User: The target is a DUF6314 domain-containing protein.

Target sequence: MGGNGMDRIIDIYEMMKNVRRISFQAKSLEGSSTGWNYAGKGNVVVREEGDRLYFIEEIILDNDIWYSDRKLWEFKENYIGFYRFRNGDYEKIFEFLFCDGEFMMKKEYLCSSDLYYGEMKIWDNRICLLIKVKGEKKNEVLEYTYLT

Starting binder: GPNPIIPADTVEMLKETGGAKYGLTWDQILSVIAKYSNEMAAEGKLDKLEEFVELVIAEFKRIAQ

This is the structural model for those sequences.
């Protein structure tokens, strides 16, 4: 049995600051009007600032387009805050709570009329972030994998 | 490399516009984005994000007609 939730969060902080690579897969499910399946991979530069880790990501989509993303992870006693840079500022998307060996979102994120569900699993020096998006025209699953 | 790096929220907006609004496939959307990003890089216009977006959306409309 591992330590308490705080010990687990500290272990994840140390693992995340050593992340260097990202990959992901996106899959459209039944009912999604886009029908898109695609993948990306790239590099992560991690900047540490107190209880925060900034992920500066450069990703190539299907070997064609390079794009940038910025994510922020905030490590608190009982949860990990997850933010994305959008519209000129970091917006909180999820608070991941430690429960039964896994990190699950506390509350779904609403963006316009689309609902975002998220969970995070950690094993074997990998951090996997699963995001599901459901809306009038969207039914998508994105799985991110962060590697050292 | 010299290829332009497009902000993630711009790529997301272009995907939604091309797919949801204009009914394009991902291959069509990716091809248009890649074409205009490469053309602007070759012309030394890598800092003209608004112009890039306008060109891409105009092409989405043309394809969808």
């Amino acid at each position: 049995m591992g330590g308490n939730g705080m010990d687990r969060i500290i272990d994840i902080y140390e693992m995340m600051k050593n992340v260097r690579r990202i990959s992901f897969q996106a899959k459209s499910l039944e009912g999604s009007s886009t029908g898109w399946n695609y993948a990306g991979k790239g590099n992560v530069v991690v900047r540490e600032e107190g209880d925060r880790l900034y992920f500066i990501e450069e990703i190539i989509l299907d070997n064609d387009i390079w794009y940038s993303d910025r994510k922020l992870w905030e490590f608190k006693e009982n949860y990990i805050g997850f933010y994305r840079f959008r519209n000129g500022d970091y917006e909180k998307i999820f608070e991941f709570l430690f429960c039964d060996g896994e990190f699950m979102m506390k509350k779904e994120y609403l963006c316009s009329s689309d609902l975002y569900y998220g969970e995070m699993k950690i094993w074997d020096n990998r951090i996997c972030l699963l995001i599901k998006v459901k809306g009038e025209k969207k039914n998508e699953v994105l799985e991110y994998t962060y590697l050292t | 490399g010299p290829n332009p790096i497009i902000p993630a929220d711009t790529v997301e907006m272009l995907k939604e516009t091309g797919g949801a609004k204009y009914g394009l496939t991902w291959d069509q959307i990716l091809s248009v984005i890649a074409k205009y990003s490469n053309e602007m890089a070759a012309e030394g216009k890598l800092d003209k994000l608004e112009e890039f977006v306008e060109l891409v959306i105009a092409e989405f409309k043309r394809i969808a007609q």

Expert: All structures and changes in binding discussed here come from computation, not measurement.

User: What does I5Q do to the starting binder?

Expert: I5Q ranks lower. In the starting design, our template, this loop isoleucine rests against Y67 and S68 on a target strand. The mutant has no reliable modelled pose, but a polar amide probably suits that surface less well than a hydrocarbon.

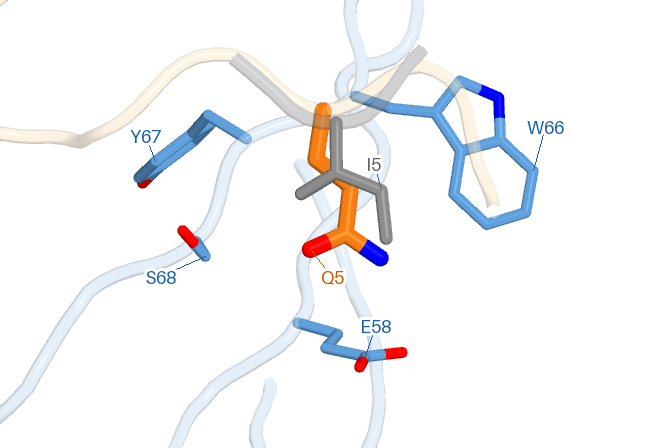
I5Q, with the old side chain gray, the new one orange, and target E58, W66, Y67 and S68 blue. Each close-up shows one of several predicted models, with close polar atoms joined by dashes; a bond that most other predictions lack is treated as absent in the text.

User: How about K15L, in the first helix?

Expert: Predicted affinity is lower with K15L. The lysine lies against target W36 and Y38 and hydrogen-bonds to Y38. The mutant cannot be placed with confidence; perhaps short, branched leucine fits these rings less well than a long, flexible chain.

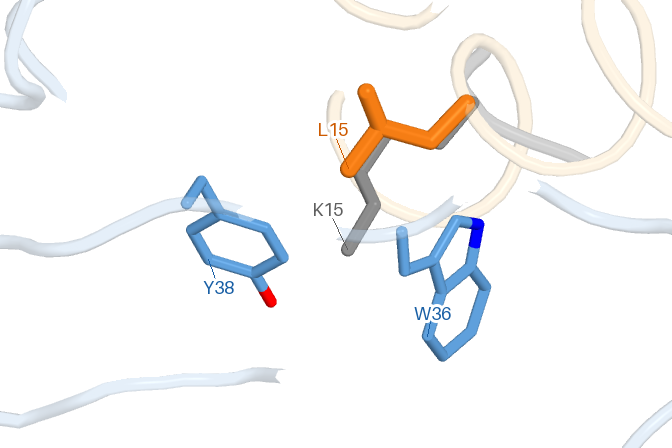
K15L beside target W36 and Y38.

User: And I6W?

Expert: I6W underperforms in silico. Binder I6 pairs its backbone with target W66 and S68 through hydrogen bonds. A bulky indole might disturb that pairing, though the mutant's binding mode is too uncertain to tell.

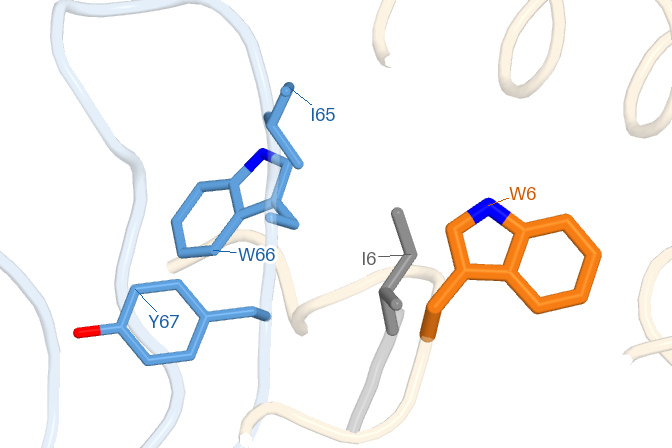
I6W laid onto the template's pose, with target I65, W66 and Y67.

User: What if I6H comes with A34V?

Expert: The pair ranks lower. It alters both the backbone-pairing position and a second-helix alanine that touches target I65. No dependable pose emerges, and neither substitution can be blamed individually.

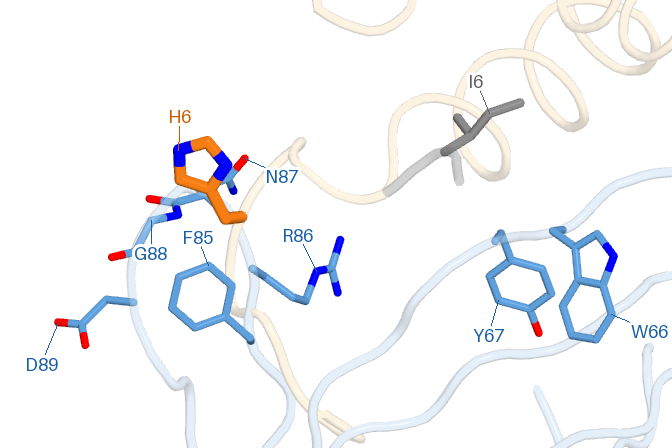
I6H laid onto the template's pose, near target W66, Y67 and F85 through D89.

User: How does A8Q fare?

Expert: A8Q ranks about level with the template, which is retained. Glutamine preserves alanine's contacts with target Y67 and D69 and its backbone bond to S68, adding a hydrogen bond to target R84. That bond may only repay the cost of taking polar groups out of water.

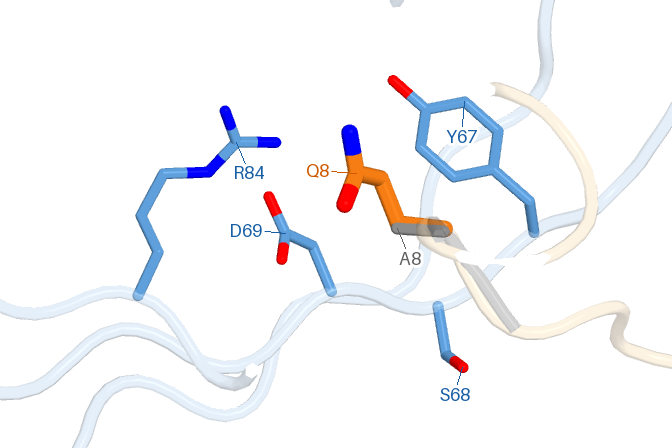
A8Q among target Y67, S68, D69 and R84.

User: What about E16Y?

Expert: Predicted affinity is essentially unchanged, and E16Y is not kept. Glutamate forms a salt bridge with target K138 but sits near the like charge of target D114. Tyrosine leans on K138 instead, while binder I5 picks up target E58. Removing both an attraction and a repulsion plausibly evens out.

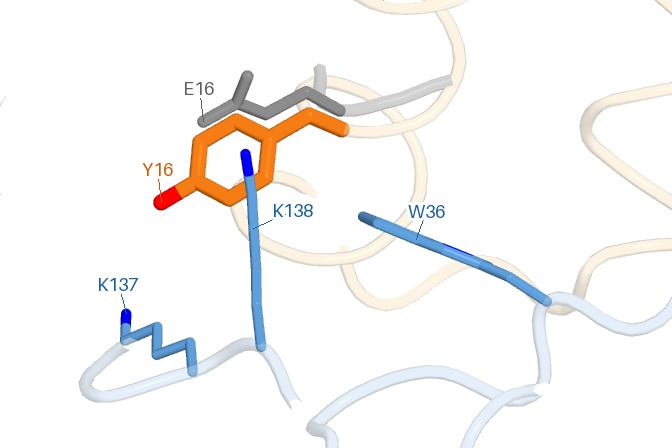
E16Y near target W36, K137 and K138.

User: And I6L together with D9I?

Expert: This combination is predicted to be damaging. In the template, I6 pairs with the target strand and D9 just grazes target R86 and N87. The mutant lacks a trustworthy pose, so the contacts cannot say which substitution is responsible.

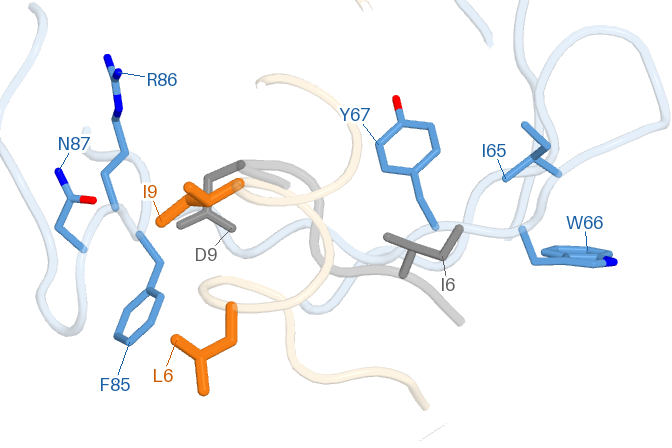
I6L and D9I laid onto the template's pose, near target I65 through Y67 and F85 through N87.

User: What happens with W26P, in the second helix?

Expert: W26P ranks higher and becomes the template. Tryptophan lies against target W36 and Y38, whereas proline meets G35 and W36. Binder L30 also gains target W36, although binder V11 loses target Y67. The compact ring may let the helix settle more snugly against this target loop.

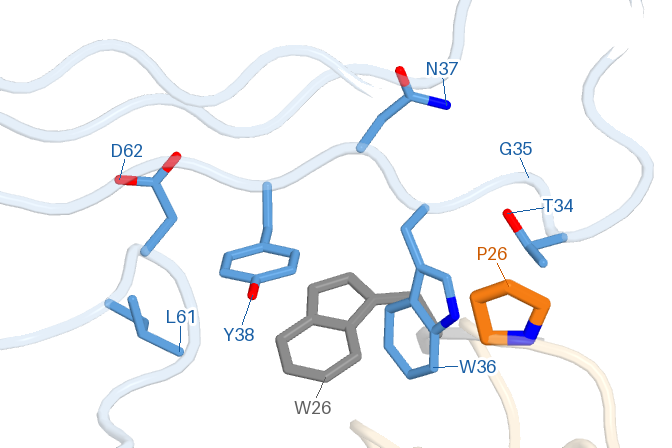
W26P with target T34 through Y38, L61 and D62.

User: What does D9H do on that template?

Expert: D9H underperforms in silico. Here the aspartate hydrogen-bonds to the backbone of target N87. Histidine, larger and lacking the negative charge, may not reproduce that bond, but the mutant's placement is unresolved.

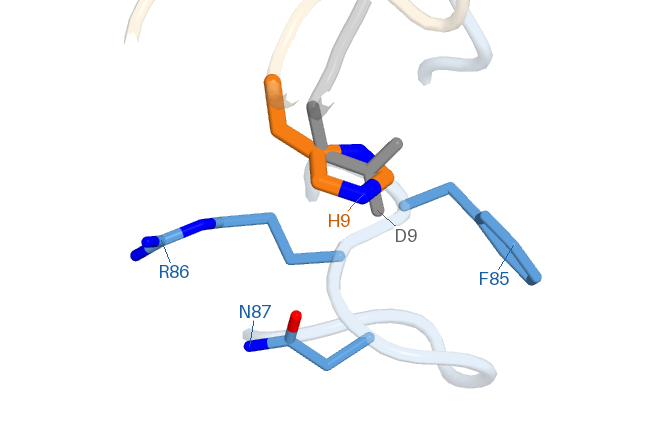
D9H beside target F85, R86 and N87.

User: How about P4F?

Expert: Predicted affinity is far higher, and P4F is carried forward. Both residues merely brush target W66, so direct contact does not explain the gain. Elsewhere, binder N3 gains a hydrogen bond to target W66, binder I5 meets that same residue, and binder V11 regains target Y67. Removing proline's backbone constraint may let the loop lie better along the strand.

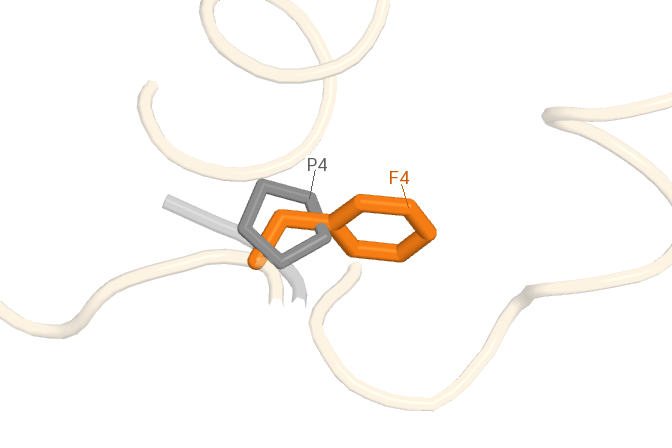
P4F, with no target residue near enough to be drawn.

User: And N3K with G19Q?

Expert: Together they outperform the template in silico, and both are kept. Lysine gives up asparagine's hydrogen bond to target W66, stays against that residue, and forms a salt bridge with target E58. Where glycine has no steady contact, glutamine reaches target T34 and W36, hydrogen-bonding to W36 and the T34 backbone. Either substitution, or both, could supply the gain.

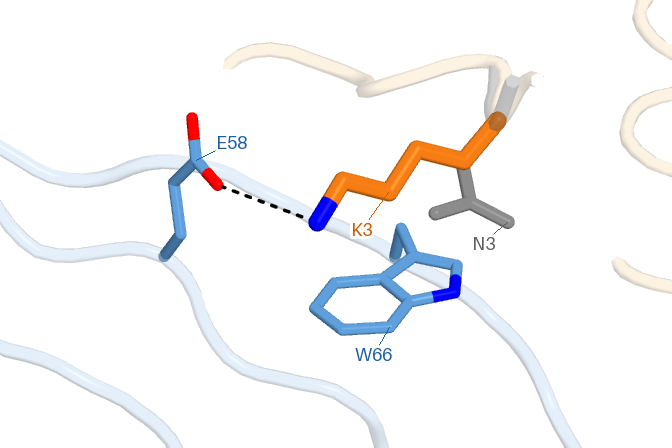
N3K with target E58 and W66.

User: What comes of V11L?

Expert: V11L is predicted to be advantageous and joins the template. Both side chains contact target Y67 from the first helix, so no new partner accounts for the result. Leucine's extra reach may cover the aromatic ring better.

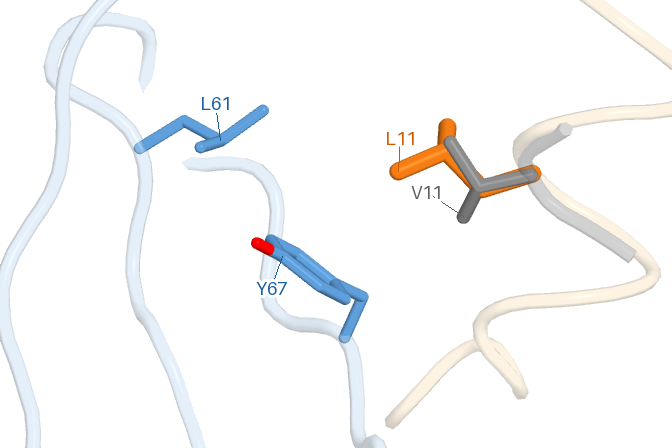
V11L near target L61 and Y67.

User: How does K15R compare?

Expert: K15R ranks about the same, so lysine stays. Arginine likewise lies against target W36 and Y38 and hydrogen-bonds to Y38, apparently doing the same job.

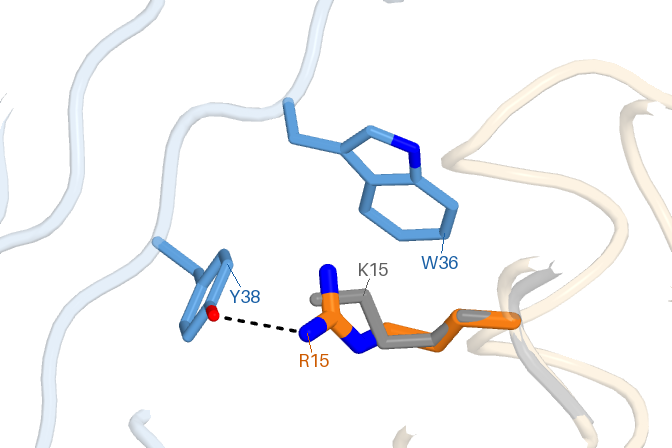
K15R beside target W36 and Y38.

User: And I5G?

Expert: I5G lowers predicted affinity. The template's isoleucine now spans target E58, W66, Y67 and S68, while glycine hardly reaches W66. Lost packing and a floppier loop are likely causes. As with I5Q, the position seems to need hydrophobic bulk.

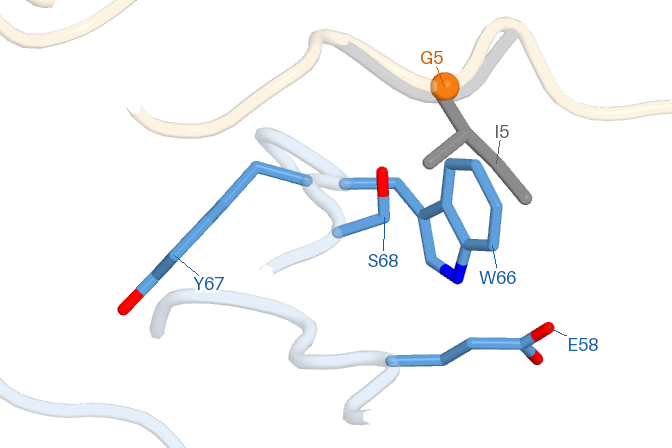
I5G with target E58, W66, Y67 and S68.

User: What about K15M?

Expert: K15M is predicted to be tolerated, with no real gain, and is not adopted. Methionine keeps the contacts with target W36 and Y38 but loses the hydrogen bond. A long, unbranched chain may therefore matter more than the bond or the charge. That fits K15L too, although its template differs.

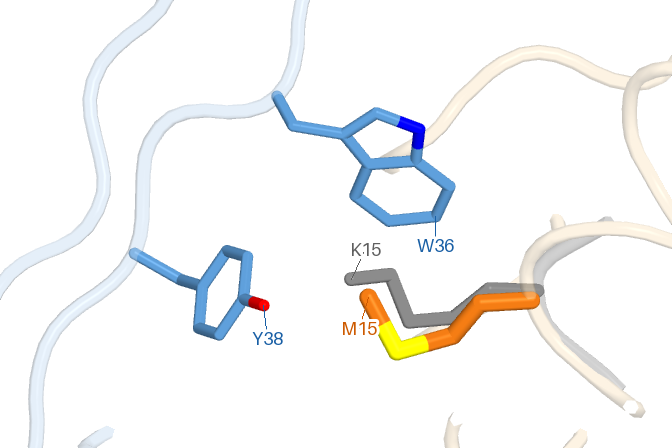
K15M next to target W36 and Y38.

User: What does I6L do alone?

Expert: I6L leaves the ranking about where it is, and isoleucine stays. The backbone bonds to target W66 and S68 persist, and leucine adds contact with target Y67. With D9H, this points to D9I as the likelier problem in the earlier pair, though the template has since changed.

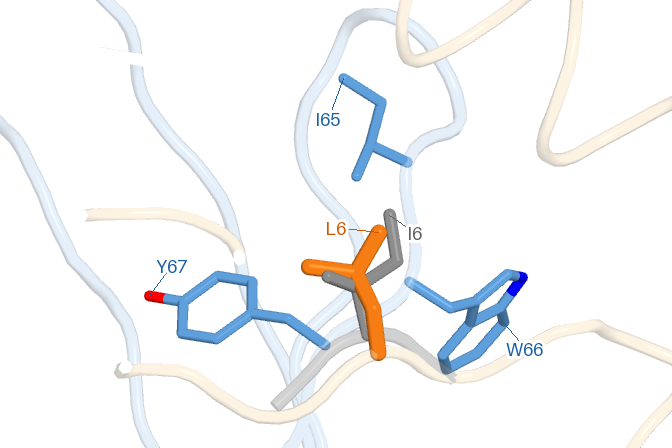
I6L alongside target I65, W66 and Y67.

User: How does I33P fare?

Expert: I33P ranks lower. Isoleucine sits against target I65, which proline scarcely reaches. Binder L30 gains a backbone hydrogen bond to target N63, but binder K3 loses its salt bridge with target E58. Besides giving up hydrophobic contact, proline this far into the helix probably distorts it.

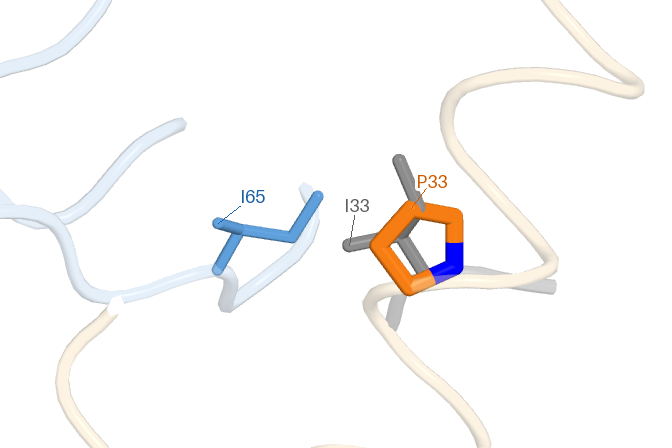
I33P beside target I65.

User: Which design is best overall, and what does this target want?

Expert: The best carries N3K, P4F, V11L, G19Q and W26P, and ranks far higher than the start.

Final binder: GPKFIIPADTLEMLKETGQAKYGLTPDQILSVIAKYSNEMAAEGKLDKLEEFVELVIAEFKRIAQ

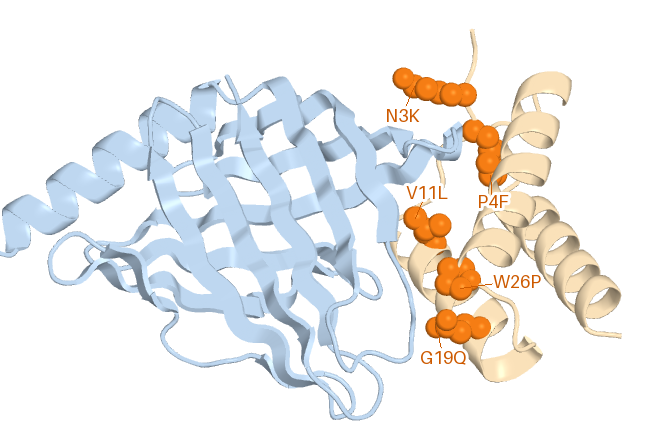
The final complex, with the target pale blue, the binder pale orange and side chains that differ from the start as orange spheres.

The predictions favor a binder that pairs its backbone, at positions 6 and 8, with target W66 and S68 and covers the nearby hydrophobic side chains. That means isoleucine at binder position 5 and leucine at 11 against target Y67, with binder L30, I33 and A34 over target I65. Binder position 6 accepts isoleucine or leucine, and 8 accepts alanine or glutamine. At 4, phenylalanine is strongly preferred to proline, possibly through loop shape.

Around target W36, they favor a long, flexible lysine, arginine or methionine at binder position 15 and a compact proline at 26, alongside binder I29. Binder K3 and Q19, favored as a pair, add polar links to target E58, T34 and W36. Binder E12 forms a salt bridge with target R84, though no mutant tests its value.

The predictions weigh against glycine or glutamine at binder position 5, tryptophan at 6, histidine in place of D9, leucine at 15 and proline at 33.